The target is a DUF1508 domain-containing protein from Burkholderiales.

Target sequence: MIVRFNIDPFEDGQFEYRVTHEGEDLFADAGLSGIEECIAAATDGLGRDAVAAEVAYKGIVSGTYALASLALVSAQIAEHALQTTTAIEEVSHTRDADS

Starting nanobody, numbered sequentially like the target: QVQLQESGGGLVQAGGSLRLSCAASGGTSTLKAWAWFRQAPGKAREFAAGITGIFGKTDYEDSVKGRFTISRDNAKNTMYLQMNSLKPEDTAVYYCAAKRRGIKYAGDLEDIAEYWGKGTQVTVSS

Predicted starting complex, target first:
């Protein structure tokens, strides 16, 4: 089973996550301090039938990662998720400025 | 520092009812995943019922479906198990287990629970 980690900003500089499969919510939490903490908490709650997770930050997918990668390189995955979303947001602002 | 304490066990006749409680103390966070496991004499511990997370989704072992109802009170950081229509086969030590954050399957708390209670005896006489 491949799940999706849906990570979003939450109140006061905190973060929330929802773990989904085929559009259905499996579990979620809020009040986390960062994207990496969301990845770690979501990974820790996975069942044995999960093999990978797609990581999305603010609705923007940055990658799909095997369970071992989610555990070993969560900081790099979190940074990539942030950079991917930031880059897409920068493109949107550049287009608005050109118009 | 978080401690789980079961209560409500005892001796009951077949067809009777009991309500188990599992109260968490010593922590600042609401526990979001909860389960009851039970162990009959000479048998492996088995999953009975659980709550997976903030959505309140519940899981039950087939042998207890329709007879047992799990619930929680987040303000009291307490989980309950209402056991109706009790059978001699329900005789076991009942353990509560819990985790701060949600999980996909409540039965996985056997392996990944952060906290365990000491157990409460339930005895159902025929």
């Amino acid at each position: 089973m491949i799940v999706r980690f849906n990570i979003d900003p939450f109140e006061d500089g905190q973060f929330e996550y929802r773990v989904t499969h085929e559009g259905e919510d499996l579990f979620a939490d809020a009040g986390l301090s960062g994207i990496e903490e969301c990845i770690a908490a979501a990974t820790d709650g996975l069942g044995r039938d999960a093999v990978a997770a797609e990581v999305a930050y603010k609705g923007i997918v940055s990658g799909t990662y095997a369970l071992a990668s989610l555990a070993l390189v969560s900081a790099q995955i979190a940074e990539h998720a942030l950079q991917t979303t930031t880059a897409i947001e920068e493109v949107s602002h550049t287009r608005d400025a050109d118009s | 520092q978080v401690q789980l304490q079961e209560s409500g066990g005892g001796l009951v006749q077949a067809g009777g009812s009991l309500r188990l409680s599992c109260a968490a103390s010593g922590g600042t966070s609401t526990l979001k995943a909860w389960a009851w496991f039970r162990q009959a004499p000479g048998k492996a511990r088995e999953f009975a019922a659980g709550i997976t997370g903030i959505f309140g989704k519940t899981d039950y072992e087939d042998s207890v479906k329709g007879r047992f109802t799990i619930s929680r009170d987040n303000a009291k950081n307490t989980m309950y198990l209402q056991m109706n229509s009790l059978k001699p086969e329900d005789t076991a030590v009942y353990y509560c287990a819990a985790k701060r954050r949600g999980i996909k399957y409540a039965g996985d708390l056997e392996d990944i629970a952060e906290y365990w209670g000491k157990g409460t005896q339930v005895t159902v006489s025929s």

Every structure and binding outcome here is a prediction from computer models of the complex, not a measurement.

## Variant 1

We begin with F55W, R101K and I103T. In the binder's CDR2, Phe55 lies against target strand residues Asp25, Phe27 and Ala28. In CDR3, Arg101 touches target Leu32 and forms a salt bridge with Asp29, while Ile103 rests on Gly45 at the end of a target helix.

The predicted effect is strongly negative. No reliable complex emerges, so we cannot single out a cause.

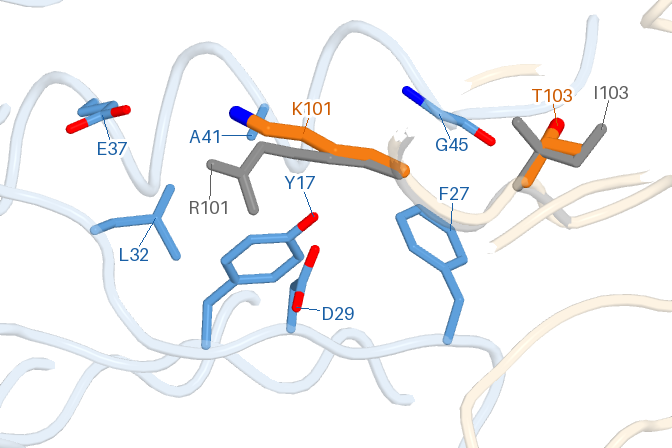
R101K and I103T, overlaid on the earlier pose near target Asp29, Leu32 and Gly45, with old side chains gray, new ones orange and target residues blue. In every panel, a dashed line is a polar contact in that particular model; the text counts only contacts that most of the models share.

## Variant 2

Y105K replaces a CDR3 tyrosine that leans on the target loop at Gly47 and Asp49, hydrogen-bonding to the aspartate.

This is a poorer predicted binder, with no convincing placement. Lysine complements aspartate in charge, but probably cannot replace the ring's flat surface.

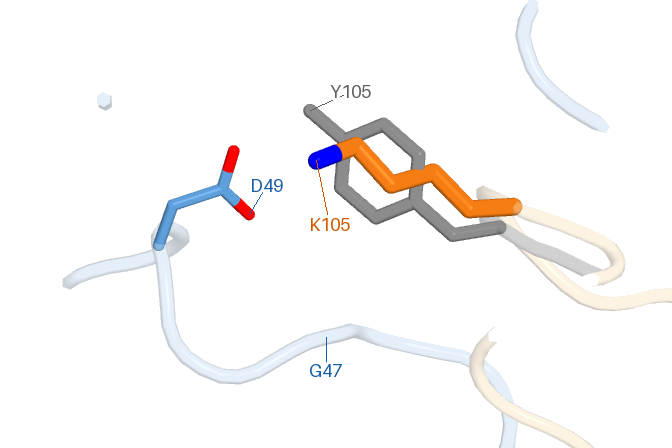
Y105K beside target Gly47 and Asp49.

## Variant 3

Next door, K104Q changes a lysine that touches target Met1 and Leu26 and makes a backbone-to-backbone hydrogen bond with Gly45.

The predicted effect is strongly positive, and we carry the mutation forward. Glutamine gives up Met1, keeps the other contacts, reaches Phe27 and Leu46, and hydrogen-bonds to Gly47's backbone. A neutral amide probably suits this partly hydrophobic spot better than a charge.

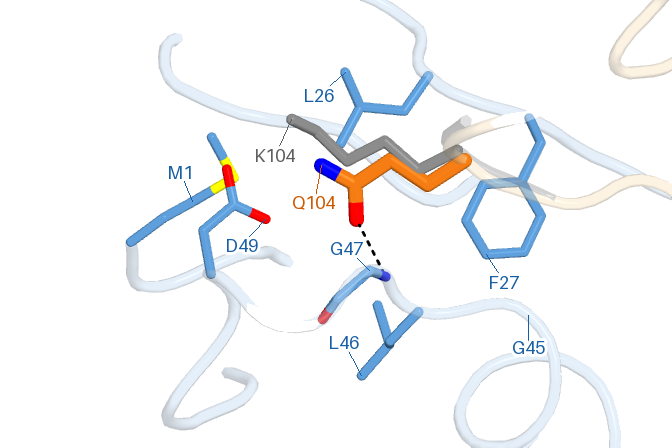
K104Q among target Met1, Leu26, Phe27 and Gly45 to Gly47.

## Variant 4

Y105S and D108A shrink two CDR3 residues. Tyr105 holds target Gly47 and Asp49, while Asp108 only grazes Leu46 and Gly47.

Against the best design so far, this is a much poorer predicted binder, and its position is uncertain. Losing the ring may matter again, though Asp108 could share responsibility.

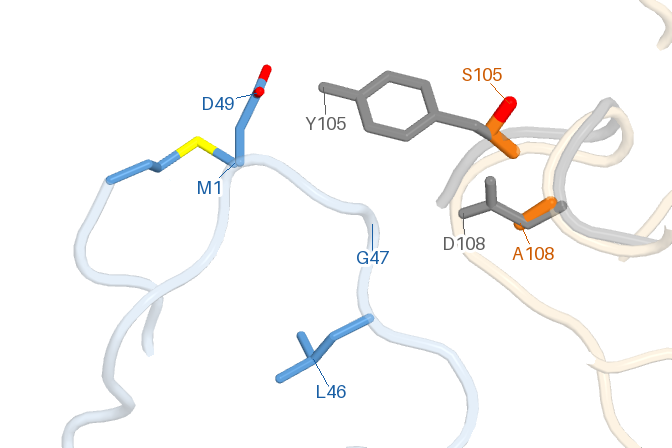
Y105S and D108A near target Leu46, Gly47 and Asp49.

## Variant 5

D111P alters a CDR3 aspartate that has no consistent contact with the target.

The predicted effect is negative. Proline makes no lasting contact either, so the interface offers no explanation; an effect on loop shape is possible.

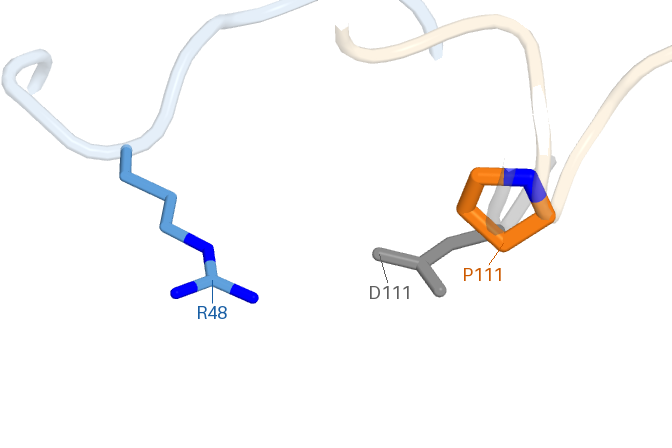
D111P with target Arg48.

## Variant 6

G102M adds a long side chain to CDR3, where glycine brushes target Phe27, Asp29 and Gly45.

We get a much poorer predicted binder. Methionine settles against Phe27 and Asp29, and binder Lys32 and Arg101 gain contact with Asp29 and Ala41, respectively. But binder Ile54 loses Ala28, and Phe55 loses Asp25 and Phe27. The bulk may push CDR2 off the strand.

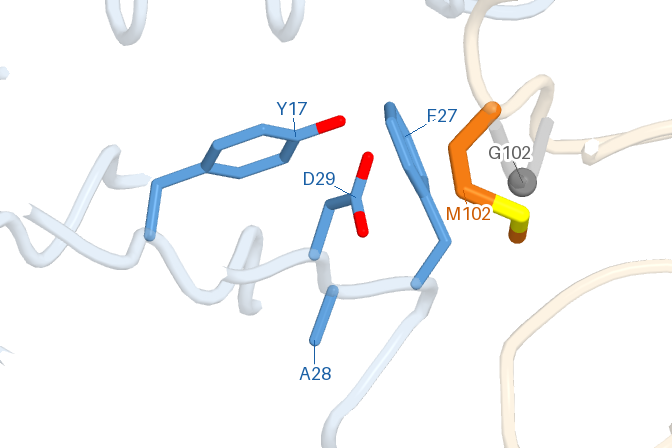
G102M beside target Tyr17 and Phe27 to Asp29.

## Variant 7

Now take I54L, I103M and D111Y. Ile54 in CDR2 sits on target Ala28, Ile103 sits on Gly45, and Asp111 has no regular partner.

The predicted effect is negative. Leucine and methionine preserve those contacts, and tyrosine skims target Arg48. Binder Arg101 gains a salt bridge to Glu37, while Gln104 loses Leu46. These small shifts don't identify the cause.

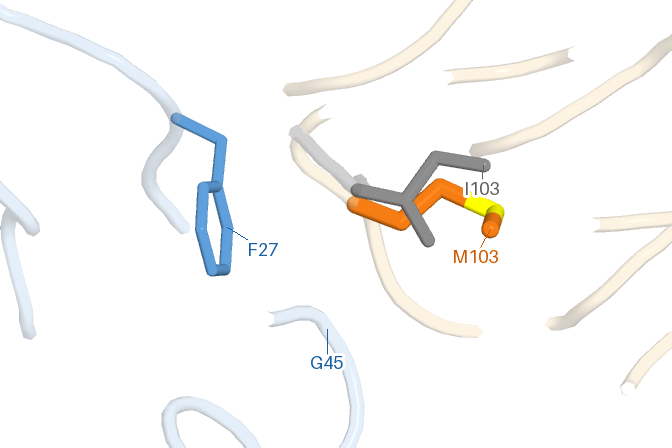
I103M near target Phe27 and Gly45.

## Variant 8

F55L accompanies K99R. Phe55 covers the target strand from Asp25 to Ala28, and Lys99 in CDR3 forms a salt bridge with Asp44 on the helix.

This is a better predicted binder and becomes the best design so far. Leucine keeps all but Leu26, and arginine keeps the bridge. Binder Ile54 and CDR1's Lys32 gain packing against Asp29 while Arg101 loses it, and Lys32 hydrogen-bonds to Ala30's backbone. A smaller residue at 55 may help the binder settle, but arginine could equally contribute.

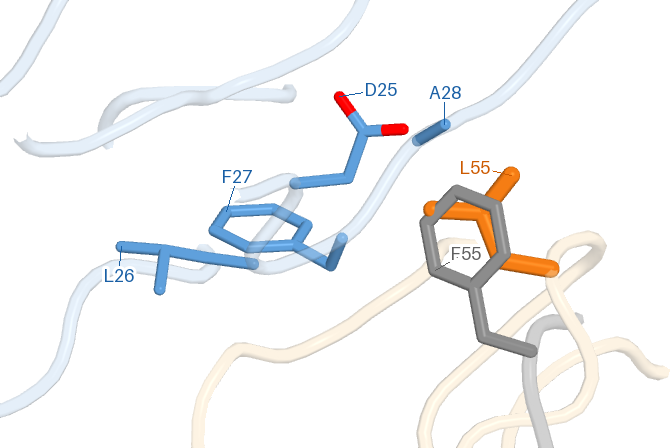
F55L along target Asp25 to Ala28.

## Variant 9

L55F restores phenylalanine where leucine touches target Asp25, Phe27 and Ala28. With it comes D111T, at an aspartate that now grazes target Arg48.

The predicted effect is negative. Phenylalanine adds target Arg18, binder Arg101 packs against Asp29 again, and threonine finds no partner. Binder Lys32 and CDR2's Lys57 lose their hydrogen bonds to the backbone of Ala30 and Asp25, respectively. That fits a preference for leucine, although D111T clouds the comparison.

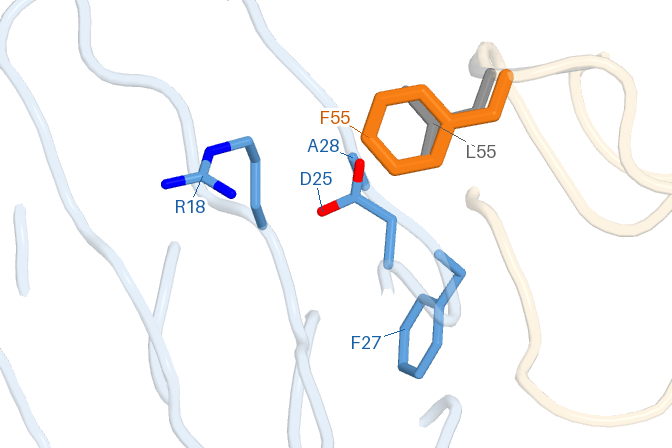
L55F with target Arg18, Asp25, Phe27 and Ala28.

## Variant 10

R100P, Y105P and I112H all fall in CDR3. Arg100 and Ile112 lightly touch target Asp29 and Asp44, respectively, while Tyr105 grips Gly47 and Asp49.

The result is a far poorer predicted binder, with no dependable binding geometry. The prolines may distort the loop, and the tyrosine's hydrogen bond is no longer possible.

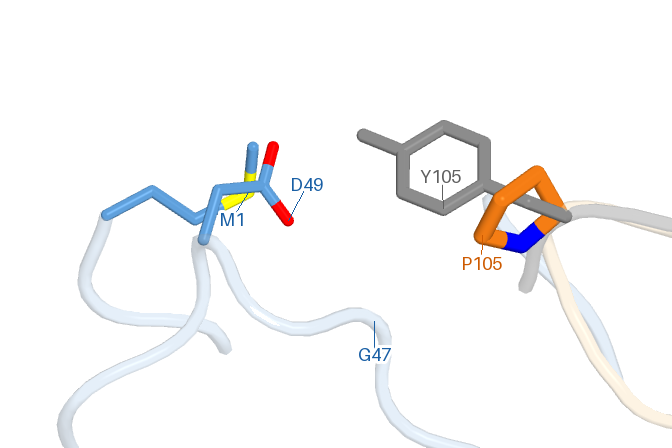
Y105P, overlaid on the earlier pose near target Gly47 and Asp49.

## Variant 11

Here we have I54W, R101K and D111E. Ile54 touches target Ala28 and Asp29. Arg101 forms salt bridges with Asp29 and Glu37 and touches Leu32 and Ala41, while Asp111 skims Arg48.

The predicted effect is negative. Tryptophan extends to Ala30, but lysine merely brushes Ala41 and Asp44, and glutamate engages nothing consistently. Binder Lys32 loses its Ala30 bond, and Ile103 leaves Gly45. Arginine's broad charged tip may reach acids that lysine misses, though the other mutations could also matter.

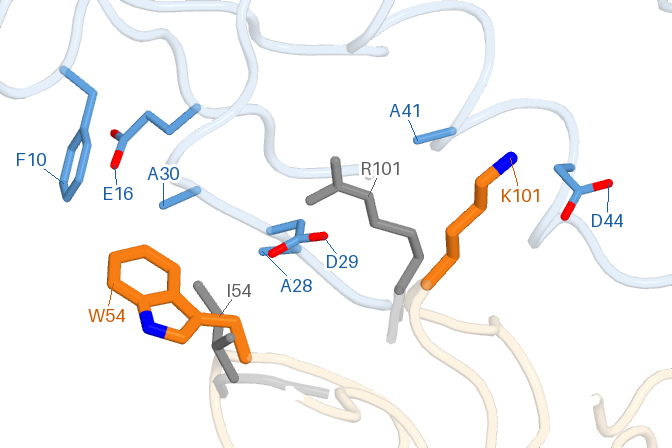
I54W and R101K near target Ala28 to Ala30, Ala41 and Asp44.

## Variant 12

I54V, R101V and I103T shorten the binder side chains that meet target Ala28 and Asp29, the acidic pair Asp29 and Glu37, and Gly45, respectively.

This is a much poorer predicted binder, and the model cannot place it reliably. Valine cannot form salt bridges, a plausible cost alongside the reduced hydrophobic surface at 54 and 103.

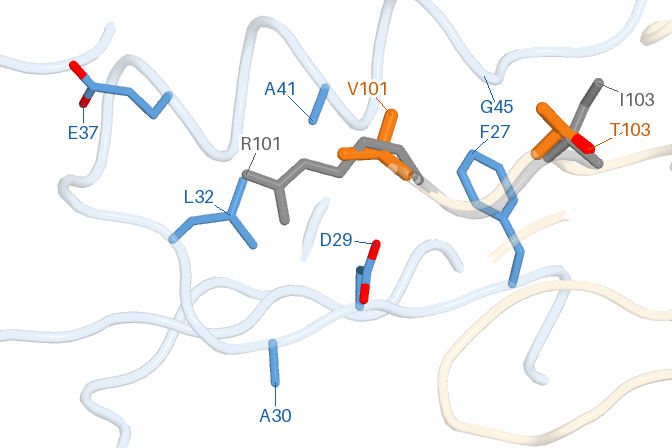
R101V and I103T near target Asp29, Glu37 and Gly45.

## Variant 13

D108G removes a binder side chain that only just reaches target Gly47.

The predicted effect is strongly negative. Glycine makes no stable contact, and binder Lys32 and Lys57 lose their bonds to the target backbone. So light a contact hardly explains this; perhaps Asp108 supports the shape of CDR3.

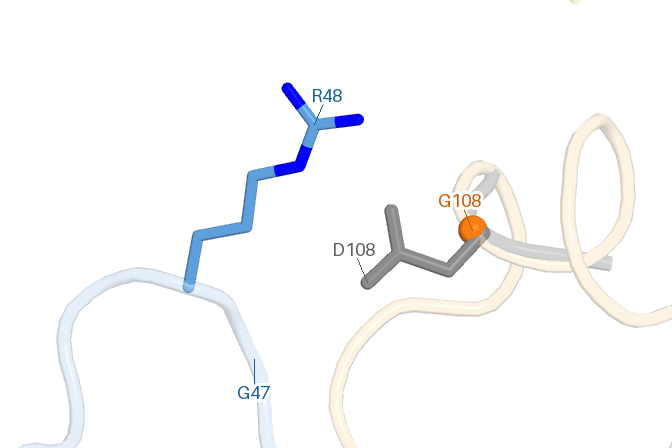
D108G near target Gly47 and Arg48.

## Variant 14

L55N puts a similarly sized polar residue where leucine meets target Asp25, Phe27 and Ala28.

It makes a poorer predicted binder. Asparagine and binder Lys57 both lose Asp25, although binder Thr52 gains a hydrogen bond to Leu26's backbone and Gln104 one to Asp49. This patch seems to prefer a nonpolar partner.

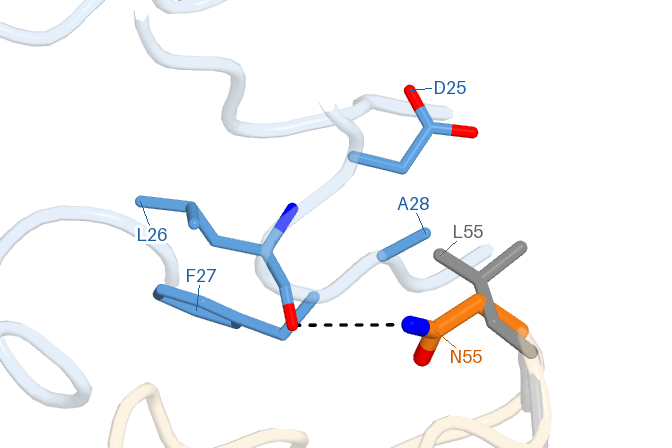
L55N along target Asp25 to Ala28.

## Variant 15

I54F, L55S and D111I come together. Ile54 and Leu55 cover target Asp25 and Phe27 to Asp29, and Asp111 brushes Arg48.

The predicted effect is large and negative. Phenylalanine only skims Ala28 and Asp29, serine and isoleucine find no lasting partners, and binder Lys32 and Lys57 lose their bonds to the target backbone. CDR2 has apparently lost much of its hold.

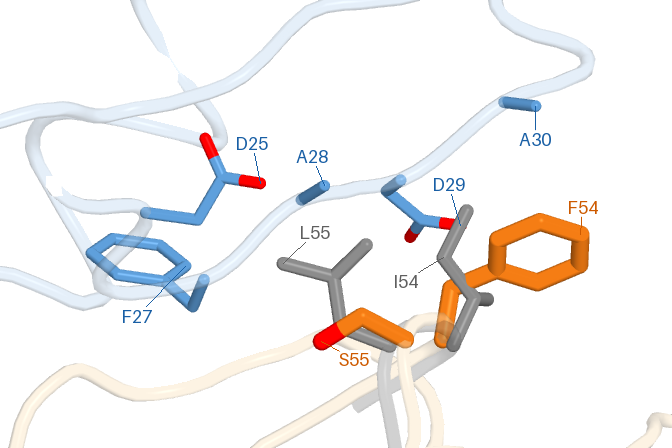
I54F and L55S near target Asp25 and Phe27 to Ala30.

## Variant 16

Consider T52N, R99Y and Y105F. Thr52 in CDR2 grazes target Leu26, Arg99 pairs with Asp44, and Tyr105 hydrogen-bonds to Asp49.

We get a far poorer predicted binder, without a trustworthy complex. Removing both the charge at 99 and the hydroxyl at 105 probably weakens the hold on these aspartates.

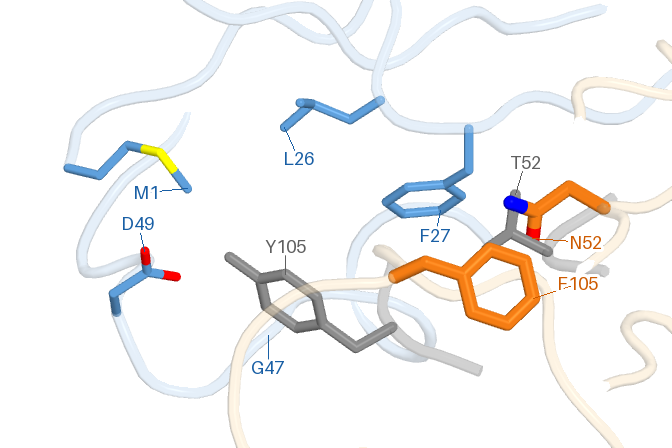
Y105F and T52N near target Leu26, Gly47 and Asp49.

## Variant 17

I54W returns, now with R99K. Ile54 touches target Ala28 and Asp29, and Arg99 bridges to Asp44.

The predicted effect is negative. Both replacements keep those contacts, but binder Lys32 loses its packing against Asp29 and its bond to Ala30. Tryptophan may crowd it, or lysine at 99 may seat the binder differently.

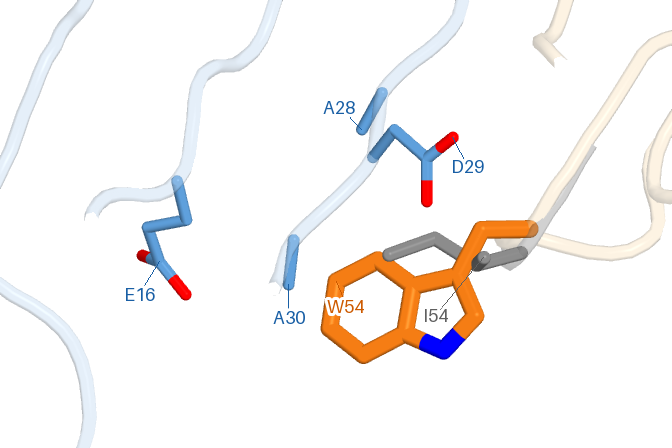
I54W beside target Glu16 and Ala28 to Ala30.

## Variant 18

Q104N shortens the glutamine by one carbon. Gln104 touches target Leu26, Phe27, Leu46 and Gly47, and hydrogen-bonds to the backbone at Gly45 and Gly47.

This is a much poorer predicted binder. Asparagine keeps Leu26, Phe27 and Gly45 but loses Leu46 and Gly47. Binder Tyr105 loses Gly47 and its bond to Asp49, and Lys57 its bond to Asp25. The amide apparently needs glutamine's reach.

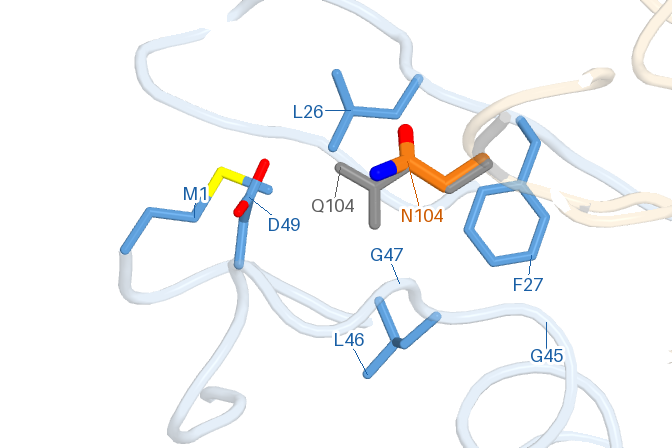
Q104N among target Leu26, Phe27, Gly45 to Gly47 and Asp49.

## Variant 19

K32R is combined with G102P and A106L. Lys32 forms a salt bridge with target Asp29 and bonds to Ala30's backbone. Gly102 grazes Tyr17, Phe27 to Asp29 and Gly45, while Ala106 in CDR3 has no consistent contact.

The predicted effect is positive, and all three stay. Arginine keeps Asp29 but drops Ala30, proline nestles against Phe27 and Asp29, and leucine finds no partner. Binder Ile54 gains a backbone-to-backbone hydrogen bond with Ala28, and Arg101 trades Glu37 for Asp44. Leu55 loses Phe27, and Gln104 loses Leu46. Compact proline may fit where methionine seemed too long, but we cannot divide the credit.

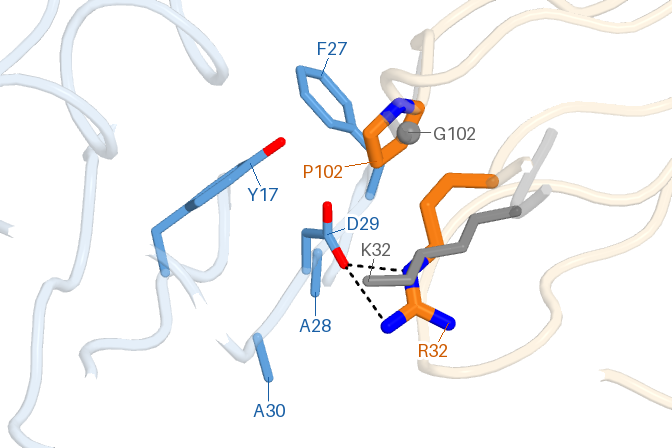
G102P and K32R near target Tyr17 and Phe27 to Ala30.

That variant is the best overall, carrying K32R, F55L, K99R, G102P, K104Q and A106L. It has a confidently modeled interface and is a far better predicted binder than the starting nanobody.

Final sequence: QVQLQESGGGLVQAGGSLRLSCAASGGTSTLRAWAWFRQAPGKAREFAAGITGILGKTDYEDSVKGRFTISRDNAKNTMYLQMNSLKPEDTAVYYCAARRRPIQYLGDLEDIAEYWGKGTQVTVSS

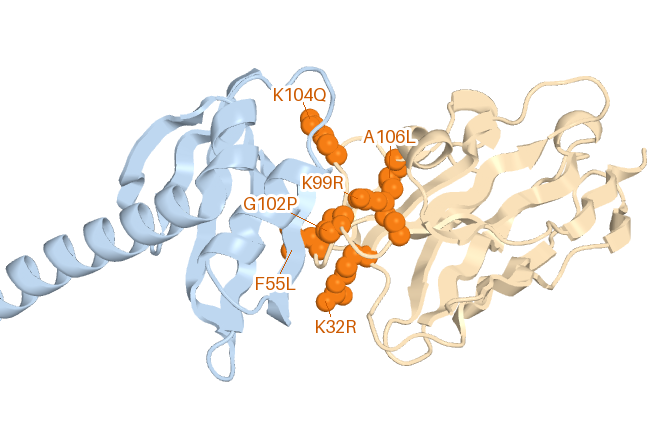
The final complex, with the target pale blue, the binder pale orange and side chains changed from the start as orange spheres.

So what does this target want? The predictions favor positive charge facing its aspartates, with binder Arg32 at Asp29, and Arg99 and Arg101 at Asp44. Along the target strand, they favor medium-sized hydrophobic residues, Ile54 and Leu55, with compact Pro102 beside them and Lys57 bonding to the backbone. Where the target helix gives way to a loop, they favor Ile103 on Gly45, Tyr105 at Asp49 and, most clearly, Gln104, which is neutral and long enough to reach Gly47.

They disfavor a long side chain at binder position 102, a shorter amide at 104, polar residues at 55, and replacing Tyr105. Large rings at 54 and substitutions at Arg101 also fare poorly, though only tested in combination. And they favor keeping the binder's Asp108 and Asp111, even though neither makes much contact with the target.